Variants of an antibody Fv against a saccharopine dehydrogenase NADP-binding domain-containing protein

The surface this binder covers belongs to a saccharopine dehydrogenase NADP-binding domain-containing protein from Vagococcus fluvialis. It mixes greasy side chains (Leu5, Ile18, Leu22, Ile27, Met74, Leu76, Val98) with positively charged ones (Lys4, Arg24, Lys25, Lys31, Arg73), plus acidic Asp96 near one edge. Every structure and every binding effect described here is computed; nothing has been measured.

Target sequence: MKNKLLIIGGHGAVGSIILKDLIRKGIPESKIVIAGRNKEKMAAFIKKEKLAIDYLTLDIHQPVDKEVLKDIRMILMCIDQVGTEFVSELINLKIDYVDIYS

The binder is an antibody Fv, numbered sequentially along each chain. In the starting model, VH does most of the work: Phe55 lies on target Leu5 and Ile27, Tyr57 on Pro28, and the long third loop, around residues 104 to 113, reaches Met74, Asp96, Val98 and Lys25. VL adds contacts around Arg24 and Gly26.

Starting design: VH: QVHLVQSGAEVKEPGSSVTVSCKASGGSFSDNPISWVRQAPGQGLEWMGGIFPMFDYTTSAQRFQGRVTFTADESTTTVYMDLSSLRSDDTAVYYCARGDEGDLYYLLSGSYKYLASWGQGTLVTVSS VL: EIVMTQSPATLSLSSGERATLSCRASRSVDNYLAWYQQKPGQAPRLLIYDASNLATGFSARFAGSGSGTEFTLTISSLQSEDSAIYYCQQNYEPLSWTFGQGTKVEIK

This is the structural model for those sequences.
């Protein structure tokens, strides 16, 4: 079921601030997933912050693997990106997309 | 501009259950949590709980746990509150309420944190 | 659970007077505090959000202030249409929001 929020770069400087603010606003931790290229950094961040969130490994410069995003309803982009190919693939998957740099 | 229209008044016997519906129109449905608030005659407002349809997530105030259930039907943009084991002190006006309509950025704005739009209220009377 | 306590229970004033309503939280709620106005037979209306921001459709005679545990709603020159019950509400705890018991404002 598509019912999760994915935060790309959620363990980074900007993303972690947004992540914590969303949790404070009442978004359940069980529905939040962070994504990035370094699974060890994400796991360490989650442990350090004592969060009950999940993570997944994702490289936005590679083709979208739809199985990886099967439960994702919305994506928040919290890293600066240089292209639009990732976003156009999300449209075909009917995943809502918000870029904090726009 | 979101409009919340609730089902009509009900008279119930003690021990029975009631379902109050709240149909949302004029905005996006699943990305806005809907709260339920009740008000007994001459009393203040009491938050009962709510539902966040996008996340398929509900919560309720501790005093109603085990008695209240919230559900949502995205196809009709309607939420439901089911309250069971009714007693006379459940006599109240029941309101649904939600934050202002936002677009995809509403999560970041926090507008769902306060109750900008209210249904008209549904009187539920439990006979004593 | 965060308990919200309002005072006074009833505030009876003459038209034109300054009304001051208090709301106290049992723990800090930062600025996550809303005020609602409710007239007889009507649903509540959002009046103030984030402690001090005036909602659309209300006169600047209404002002909210405070943070942490102590909050105030002020009506600078009370008008007859301001006769209502006013509720504070904390929205600090995720999806677990509580209301004060209300302050009734009435015109002598």
């Amino acid at each position: 079921m598509k019912n999760k929020l994915l935060i790309i770069g959620g363990h980074g400087a900007v993303g972690s601030i947004i992540l914590k603010d969303l949790i404070r606003k009442g978004i359940p931790e069980s529905k939040i997933v962070i994504a990035g290229r370094n699974k060890e950094k994400m796991a360490a961040f989650i442990k350090k912050e004592k969060l009950a969130i999940d993570y997944l490994t994702l490289d936005i410069h590679q083709p979208v693997d739809k199985e990886v995003l099967k439960d994702i309803r919305m994506i928040l982009m919290c890293i600066d990106q240089v292209g639009t190919e990732f976003v156009s693939e999300l449209i075909n998957l009917k995943i809502d997309y918000v870029d904090i740099y726009s | 501009q979101v409009h919340l229209v609730q089902s009509g008044a009900e008279v119930k016997e003690p021990g029975s259950s009631v379902t109050v519906s709240c149909k949302a129109s004029g905005g996006s449905f699943s990305d806005n949590p809907i709260s339920w608030v009740r008000q007994a005659p001459g009393q203040g407002l009491e938050w009962m709980g709510g539902i966040f349809p996008m996340f398929d997530y509900t919560t309720s105030a501790q005093r109603f746990q085990g008695r209240v259930t919230f559900t949502a039907d995205e196809s009709t943009t309607t939420v439901y509150m089911d309250l069971s084991s009714l007693r006379s002190d459940d006599t109240a006006v029941y309101y649904c309420a939600r934050g202002d309509e936002g677009d995809l950025y509403y999560l970041l704005s926090g507008s769902y944190k306060y109750l900008a739009s209210w249904g008209q209220g549904t009187l539920v009377t439990v006979s004593s | 659970e965060i308990v919200m306590t309002q005072s006074p229970a009833t505030l009876s004033l003459s038209s034109g007077e300054r009304a001051t309503l208090s709301c106290r939280a049992s723990r800090s709620v930062d600025n996550y505090l809303a005020w609602y106005q409710q007239k007889p037979g009507q649903a509540p209306r959002l009046l103030i959000y984030d402690a001090s921001n005036l909602a659309t459709g209300f006169s600047a005679r209404f002002a909210g202030s405070g943070s942490g545990t102590e909050f105030t709603l002020t009506i600078s020159s009370l008008q007859s249409e301001d006769s209502a019950i006013y509720y504070c509400q904390q929205n600090y705890e995720p999806l677990s929001w509580t209301f004060g018991q209300g302050t009734k404002v009435e015109i002598k």

Each variant below is compared with the best design so far. Try to answer each question before reading on.

1. So if I introduce VH Leu107→Met with VL Tyr92→Ile, does binding go down? Yes, it is predicted to drop by a large margin. In the start, Leu107 packs against target Met74, while Tyr92 stacks on and hydrogen-bonds to Arg24. The new model settles on no reliable arrangement, so its contacts can't be read. Isoleucine can't replace tyrosine's polar, aromatic contact with Arg24, which may be part of the trouble. The start stays.

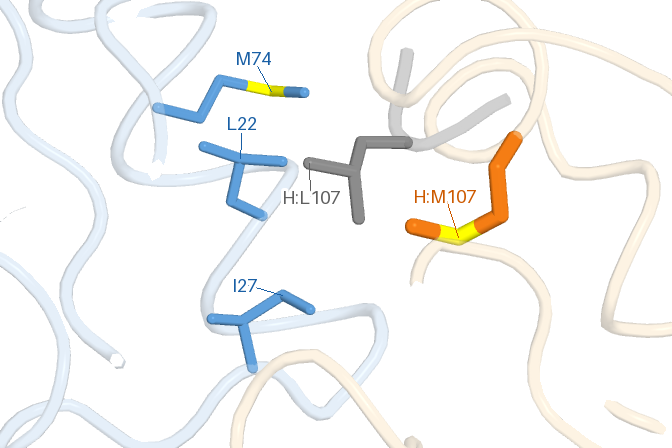
Close-up of VH Leu107→Met, old side chain gray, new one orange, and target residues Leu22, Ile27 and Met74 blue. In every panel, a dashed line is a polar contact in that particular model; the discussion ignores those that don't recur across predictions.

2. What's the pair VH Asn32→Gly and VH Lys113→Glu likely to do to binding? Likely enhance it, and strongly. Lys113 lies against target Lys25, like charge beside like; Glu113 instead forms a salt bridge with Arg24. Opposite charges probably help here, though residue 32 changes too, touching nothing before or after. VL Tyr92 lets go of Arg24, while VH Leu107 gains Leu5 and Leu22. Both swaps are carried forward.

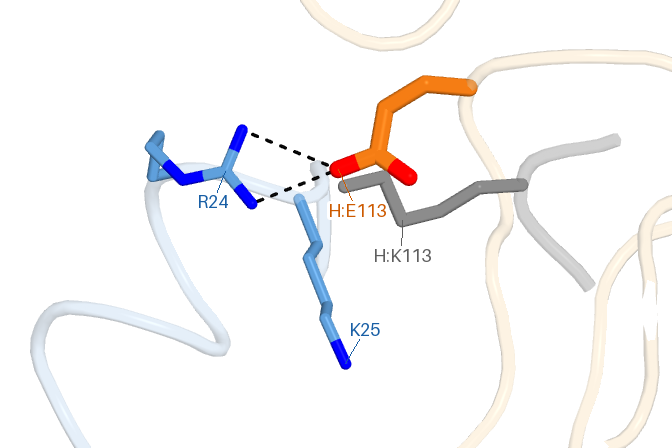
Close-up of VH Lys113→Glu, with target residues Arg24 and Lys25.

3. Predict the outcome of VH Tyr57→Phe plus VL Asn91→Leu on complex formation with the target. Complex formation is predicted to be disfavoured, by a plain margin. Phe57 keeps Tyr57's place on target Pro28, and the backbone of Leu91 gains a hydrogen bond to Arg24. Elsewhere VH Glu74 loses its salt bridge with Arg73, a possible cost in a charged region. The best design so far is unchanged.

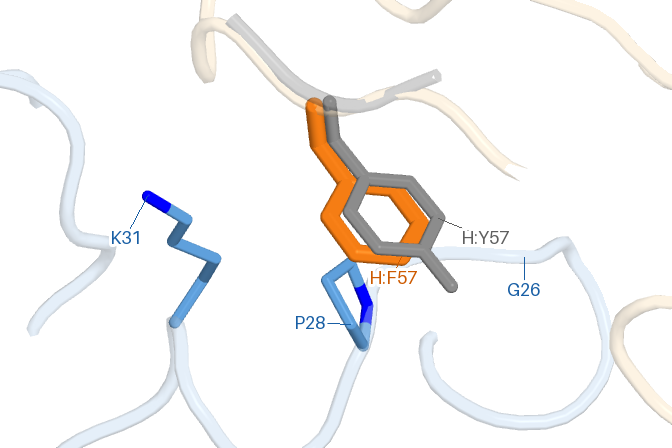
Close-up of VH Tyr57→Phe, with target residues Gly26, Pro28 and Lys31.

4. So if I introduce VH Tyr57→Phe with VH Gly110→Ser, does binding go down? Yes, a plain drop is predicted. Phe57 again rests on target Pro28. Gly110 gives up its backbone hydrogen bond to Lys25, though Leu107's backbone picks one up. Tyr112 and Leu107 both come off Ile27, so lost greasy contact may matter. Neither swap is kept.

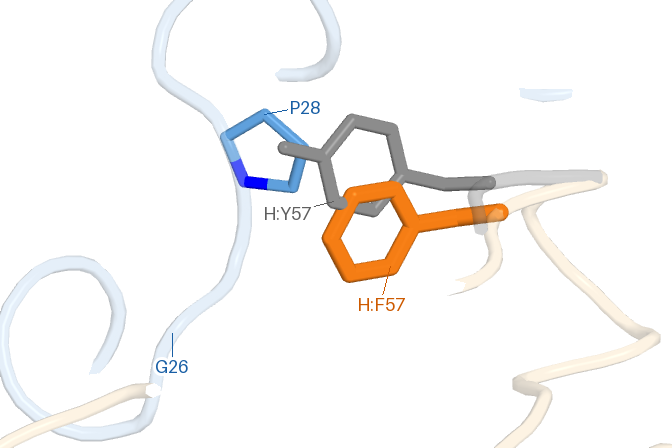
Close-up of VH Tyr57→Phe, with target residues Gly26 and Pro28.

5. What's VH Tyr57→Phe together with VL Leu95→Gln likely to do to binding? Likely diminish it, by a plain margin. Position 57 still packs on target Pro28. Leu95 lies on Gly26, and the more polar Gln95 only grazes it. VH Leu107 also leaves Leu5 and Ile27, so the loss may reflect weaker greasy packing overall. The best design so far stands.

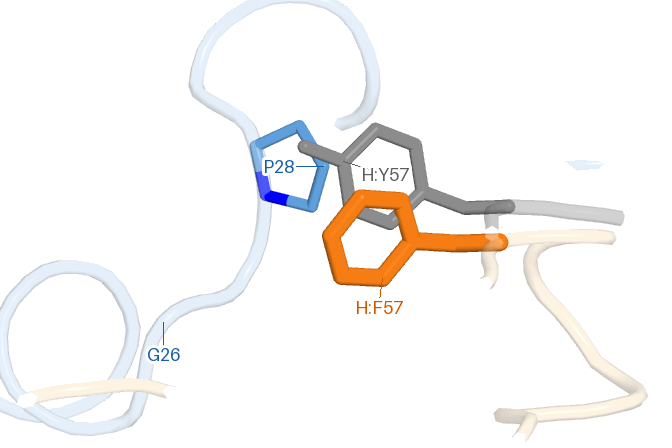
Close-up of VH Tyr57→Phe, with target residues Gly26 and Pro28.

6. Predict the outcome of VH Asp56→Trp plus VL Pro94→Glu on complex formation with the target. Complex formation is predicted to be strongly disfavoured. Beforehand, Asp56 has no steady contact and Pro94 packs on target Gly26. Afterwards the model finds no dependable pose, so there are no new contacts to interpret. Tryptophan's bulk may be hard to fit at 56, but the pair can't be separated. Both are dropped.

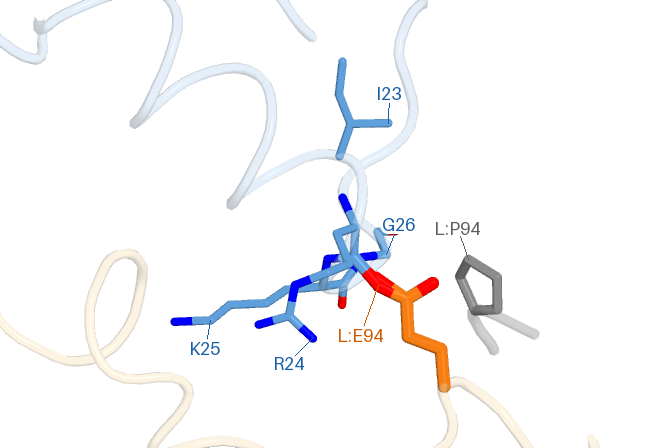
Close-up of VL Pro94→Glu, with target residues Ile23, Arg24, Lys25 and Gly26.

7. So if I introduce VH Leu108→Arg with VH Gly110→Ser, does binding go down? Yes, a large drop is predicted. Leu108 packs on target Leu76, and its backbone bonds to Lys25, as does that of Gly110. With the swaps, the pose becomes unreliable. A positive arginine suits neither a greasy neighbour nor a nearby lysine, which is a likely reason. The best design so far remains.

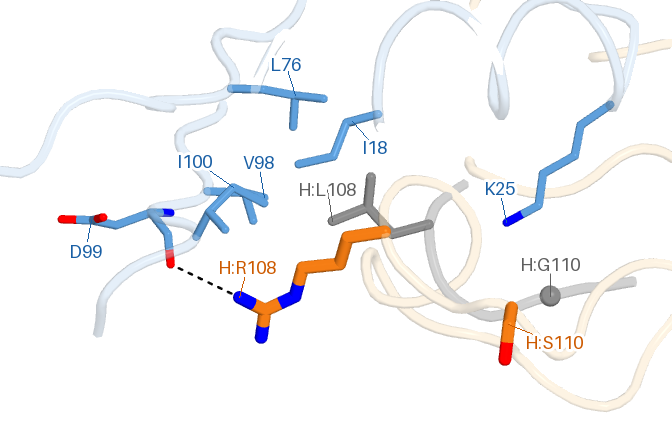
Close-up of VH Leu108→Arg and Gly110→Ser, with target residues Ile18, Lys25, Leu76, Val98, Asp99 and Ile100.

8. What are VH Tyr112→Gly and VH Glu113→Tyr likely to do to binding? Likely diminish it, by a large margin. Tyr112 packs on target Lys25 and Ile27, and Glu113 holds its salt bridge with Arg24. Gly112 and Tyr113 make no steady contact at all. Losing a charge pair and an aromatic side chain together plausibly explains the fall, without saying which matters more. Neither is kept.

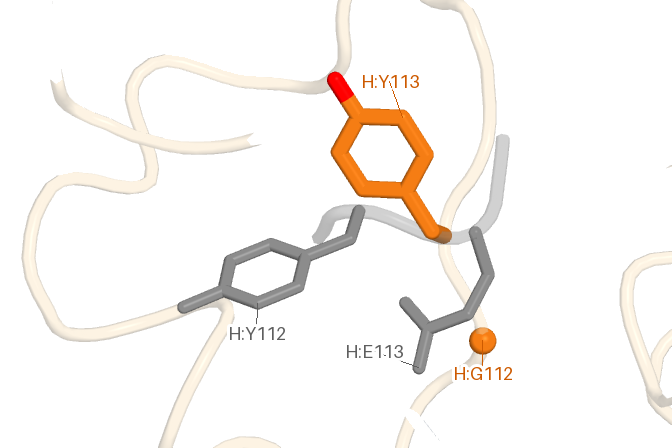
Close-up of VH Tyr112→Gly and Glu113→Tyr, with the old binder laid onto the new pose and no target residue near enough to draw.

9. Predict the outcome of VH Phe55→Leu plus VL Leu95→Ile on complex formation with the target. Complex formation is predicted to be disfavoured, by a plain margin. Phe55 covers target Leu5, Ile27 and Lys31; Leu55 keeps Ile27, finds Lys4, and retains the backbone bond to Lys31. Ile95 loses Gly26. The smaller, non-aromatic side chain at 55 probably covers this patch less well. The best design so far holds its place.

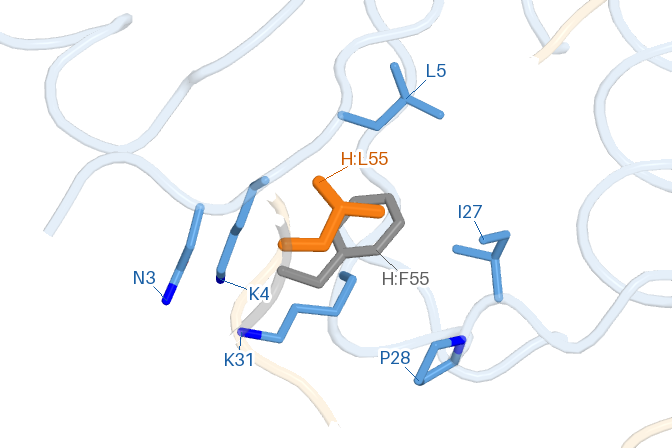
Close-up of VH Phe55→Leu, with target residues Asn3, Lys4, Leu5, Ile27, Pro28 and Lys31.

10. So if I introduce VH Tyr105→Ser with VL Leu95→Glu, does binding go down? Yes, steeply, according to the prediction. Tyr105 packs on target Val98 and Leu95 on Gly26; neither replacement makes steady contact. VH Leu107 also shifts, leaving Leu5, Leu22 and Ile27 for Met74. Serine is probably too small to fill tyrosine's place, though Glu95 may share the blame. Both swaps are dropped.

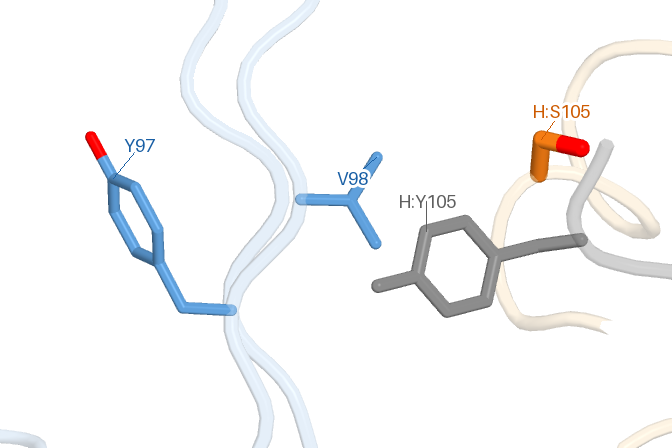
Close-up of VH Tyr105→Ser, with target residues Tyr97 and Val98.

11. What's VH Asp56→Val with VH Tyr57→Phe likely to do to binding? Likely diminish it, by a large margin. Phe57 stays on target Pro28, while Val56 merely brushes Met1, Asn3 and Lys31. Leu108 loses both Leu76 and its backbone bond to Lys25. Removing a negative charge close to Lys31 may hurt. The best design so far is still the one with Gly32 and Glu113.

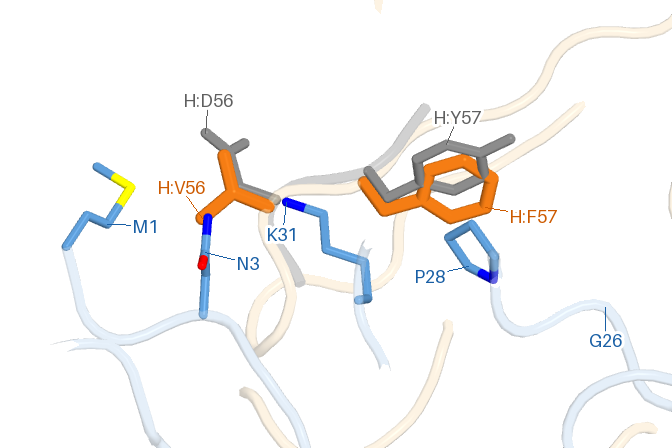
Close-up of VH Tyr57→Phe and Asp56→Val, with target residues Met1, Asn3, Gly26, Pro28 and Lys31.

12. Predict the outcome of VH Tyr57→Phe, VH Tyr106→Phe, VL Glu93→Asp and VL Leu95→Gln on complex formation with the target. Complex formation is predicted to be favoured, by a plain margin. Phe57 now spreads from target Pro28 onto Gly26, Ile27 and Lys31. Phe106, where tyrosine had no steady contact, packs on Lys25 and Ile27 and adds a backbone bond to Lys25. Asp93 and Gln95 touch nothing steadily. Since Phe57 with Gln95 alone fares worse, the gain seems to need Phe106, Asp93 or both. All of these swaps are carried forward.

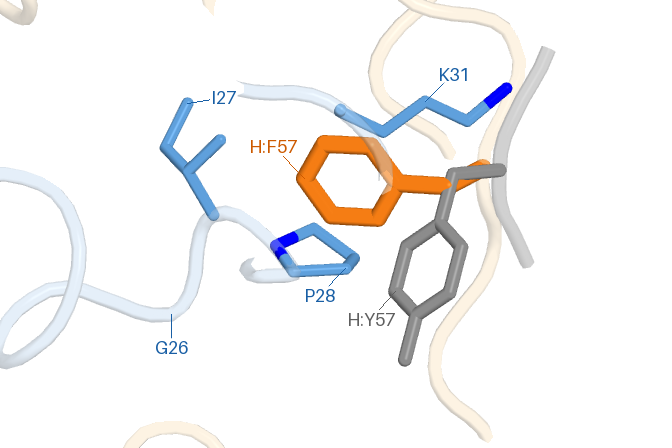
Close-up of VH Tyr57→Phe, with target residues Gly26, Ile27, Pro28 and Lys31.

13. So if I introduce VH Asp31→Asn with VH Phe106→Tyr, does binding go down? Yes, a large drop is predicted. Tyr106 loses everything Phe106 has: the packing on target Lys25 and Ile27 and the backbone bond to Lys25. Asn31 only skims Met74. Tyrosine's extra polar group may suit this spot poorly, though residue 31 changes as well. Phe106 and Asp31 stay.

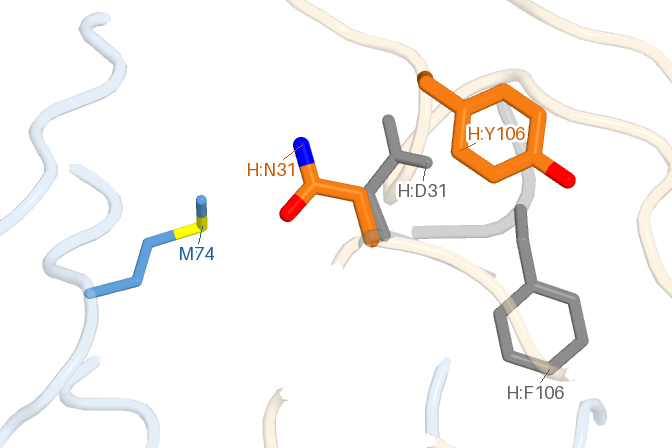
Close-up of VH Phe106→Tyr and Asp31→Asn, with the old binder laid onto the new pose and target residue Met74.

14. What's VH Phe106→Tyr with VL Pro94→Leu likely to do to binding? Likely diminish it, by a plain margin. Leu94 keeps proline's packing on target Lys25 and Gly26, and even adds a backbone-to-backbone hydrogen bond with Lys25. Tyr106 again has no steady contact, and Phe57 retreats from Ile27 and Lys31. The lost aromatic packing looks the likelier cause. The best design so far is unchanged.

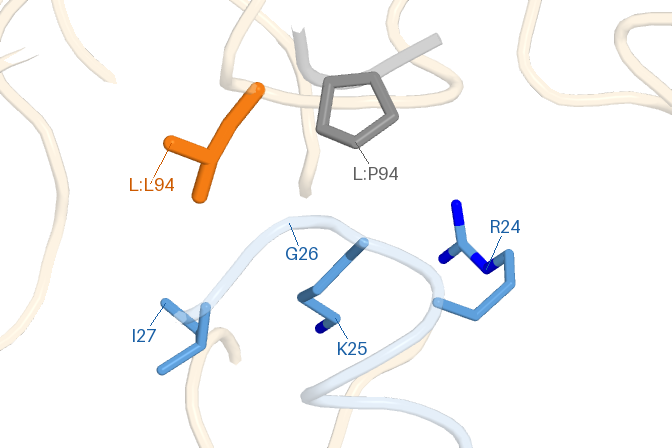
Close-up of VL Pro94→Leu, with target residues Arg24, Lys25, Gly26 and Ile27.

15. Predict the outcome of VH Asp31→Asn plus VH Gly110→Ser on complex formation with the target. Complex formation is predicted to be favoured, by a plain margin. Asn31 touches nothing steadily, and Ser110 only grazes target Lys25, much as glycine did. The one clear gain is a backbone hydrogen bond from Leu107 to Lys25, which may help but hardly explains the whole result. Both swaps are carried forward.

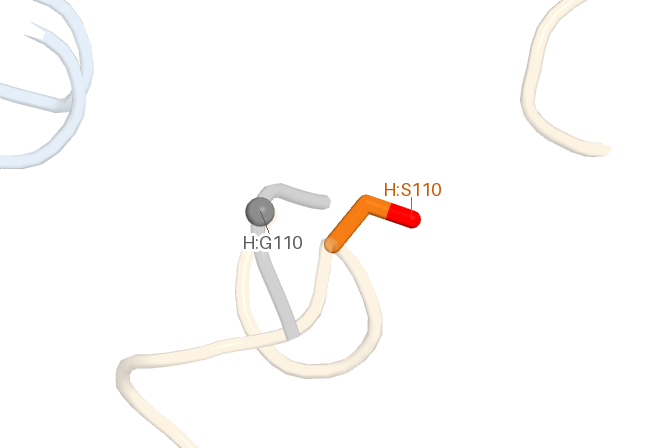
Close-up of VH Gly110→Ser, with the old binder laid onto the new pose and no target residue near enough to draw.

16. So if I introduce VH Phe57→Val with VH Leu104→Phe, does binding go down? Yes, by a large margin in the prediction. Val57 keeps target Pro28 and Lys31 but loses Gly26 and Ile27. Phe104 moves from Asp96 to Val98, and Tyr105 loses its own packing there. Valine is probably too small to cover what phenylalanine covers. Neither swap is kept.

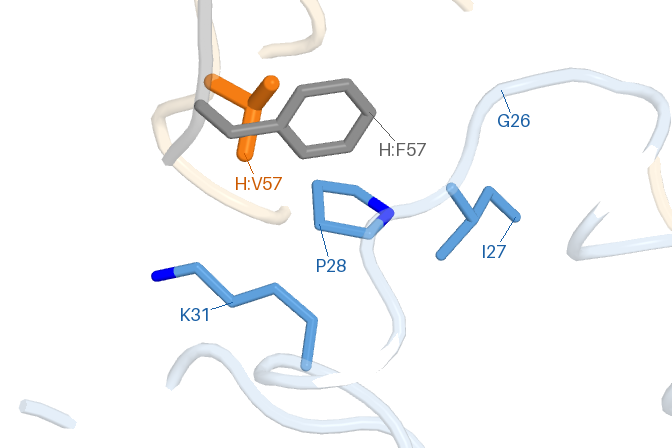
Close-up of VH Phe57→Val, with target residues Gly26, Ile27, Pro28 and Lys31.

17. What are VH Phe57→Met, VH Leu104→Ile, VH Ser109→Asp and VH Tyr112→Met likely to do to binding? Likely diminish it, by a large margin. Met57 holds only target Ile27 and Pro28. Ile104 loses Asp96, Met112 loses Lys25, and Asp109 gives up a backbone bond to Lys25. Swapping two aromatics for methionine may weaken the packing, but four changes at once leave the blame unassigned. The best design so far stands.

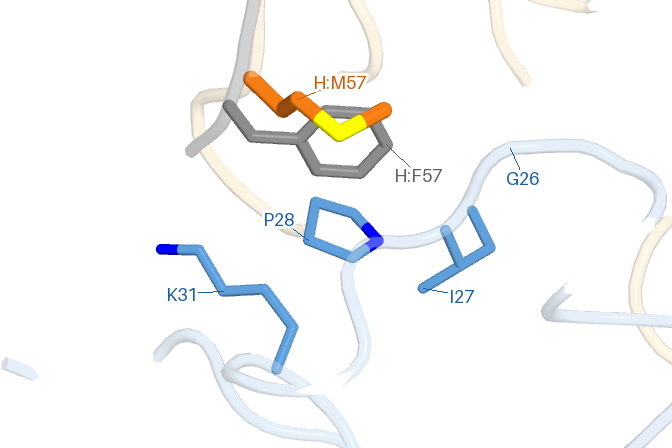
Close-up of VH Phe57→Met, with target residues Gly26, Ile27, Pro28 and Lys31.

18. Predict the outcome of VH Phe57→Ala, VH Leu104→Phe, VH Tyr105→Pro and VH Leu108→Pro on complex formation with the target. Complex formation is predicted to be disfavoured, by a plain margin. Ala57 keeps only target Pro28. Pro105 packs on Met74 and Val98 but loses tyrosine's side-chain hydrogen bond to the backbone of Asp99. Pro108 stays on Ile18 and gains a backbone bond to Lys25. Alanine's small size is one plausible cost among several. None of the four is kept.

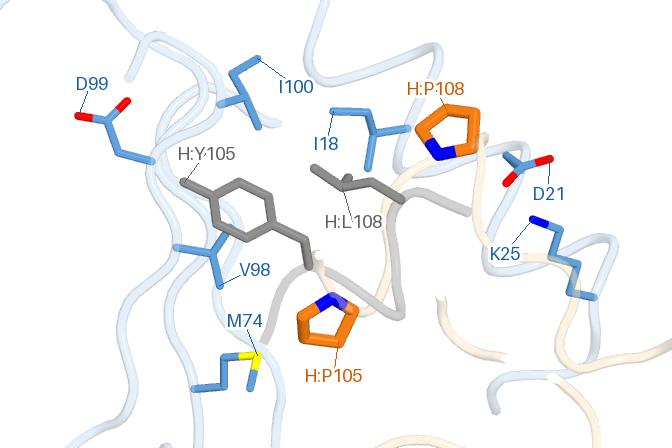
Close-up of VH Leu108→Pro and Tyr105→Pro, with target residues Ile18, Asp21, Lys25, Met74, Val98, Asp99 and Ile100.

The best design overall is therefore the one from variant 15. It carries VH Asn31, Gly32, Phe57, Phe106, Ser110 and Glu113, with VL Asp93 and Gln95, and is predicted to bind far better than the start.

Final design: VH: QVHLVQSGAEVKEPGSSVTVSCKASGGSFSNGPISWVRQAPGQGLEWMGGIFPMFDFTTSAQRFQGRVTFTADESTTTVYMDLSSLRSDDTAVYYCARGDEGDLYFLLSSSYEYLASWGQGTLVTVSS VL: EIVMTQSPATLSLSSGERATLSCRASRSVDNYLAWYQQKPGQAPRLLIYDASNLATGFSARFAGSGSGTEFTLTISSLQSEDSAIYYCQQNYDPQSWTFGQGTKVEIK

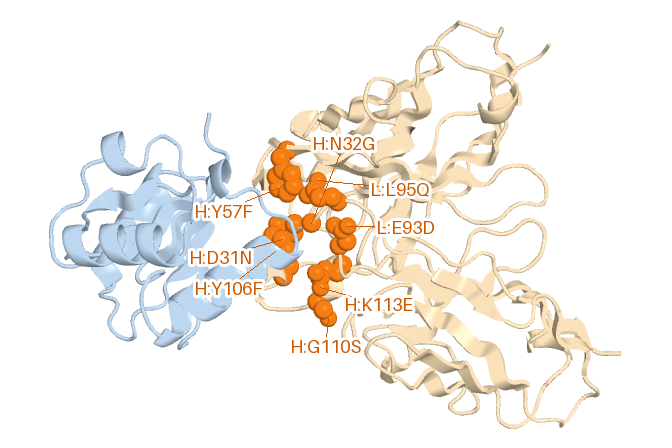
The whole final complex, target pale blue and binder pale orange, with the side chains that differ from the start as orange spheres.

What does this target want from a binder? The predictions favor broad, greasy and aromatic side chains from VH, with a negative charge facing Arg24. At VH 57, an aromatic is the safest choice: valine, methionine and alanine all appear in losing variants, while phenylalanine pays off only in the right company. Phe55 covers the patch around Leu5 and Ile27, and leucine there does no better. Phe106 is favored over tyrosine, which accompanies a loss both times it returns. Tyr105 serves Val98 and the backbone of Asp99. Leu104, Leu107 and Leu108 are best left as leucine, and Tyr112 as tyrosine.

Glu113 suits Arg24, where lysine and tyrosine fare worse. Asp56 is worth keeping near Lys31. On VL, Pro94 supports Gly26 and Lys25, while position 95 tolerates glutamine in the final design. Avoid arginine beside Lys25, and avoid shrinking the large side chains. Most swaps are tested in company, so these are leanings, not proofs. Ser110 shows why: it sits in losing variants and in the best one.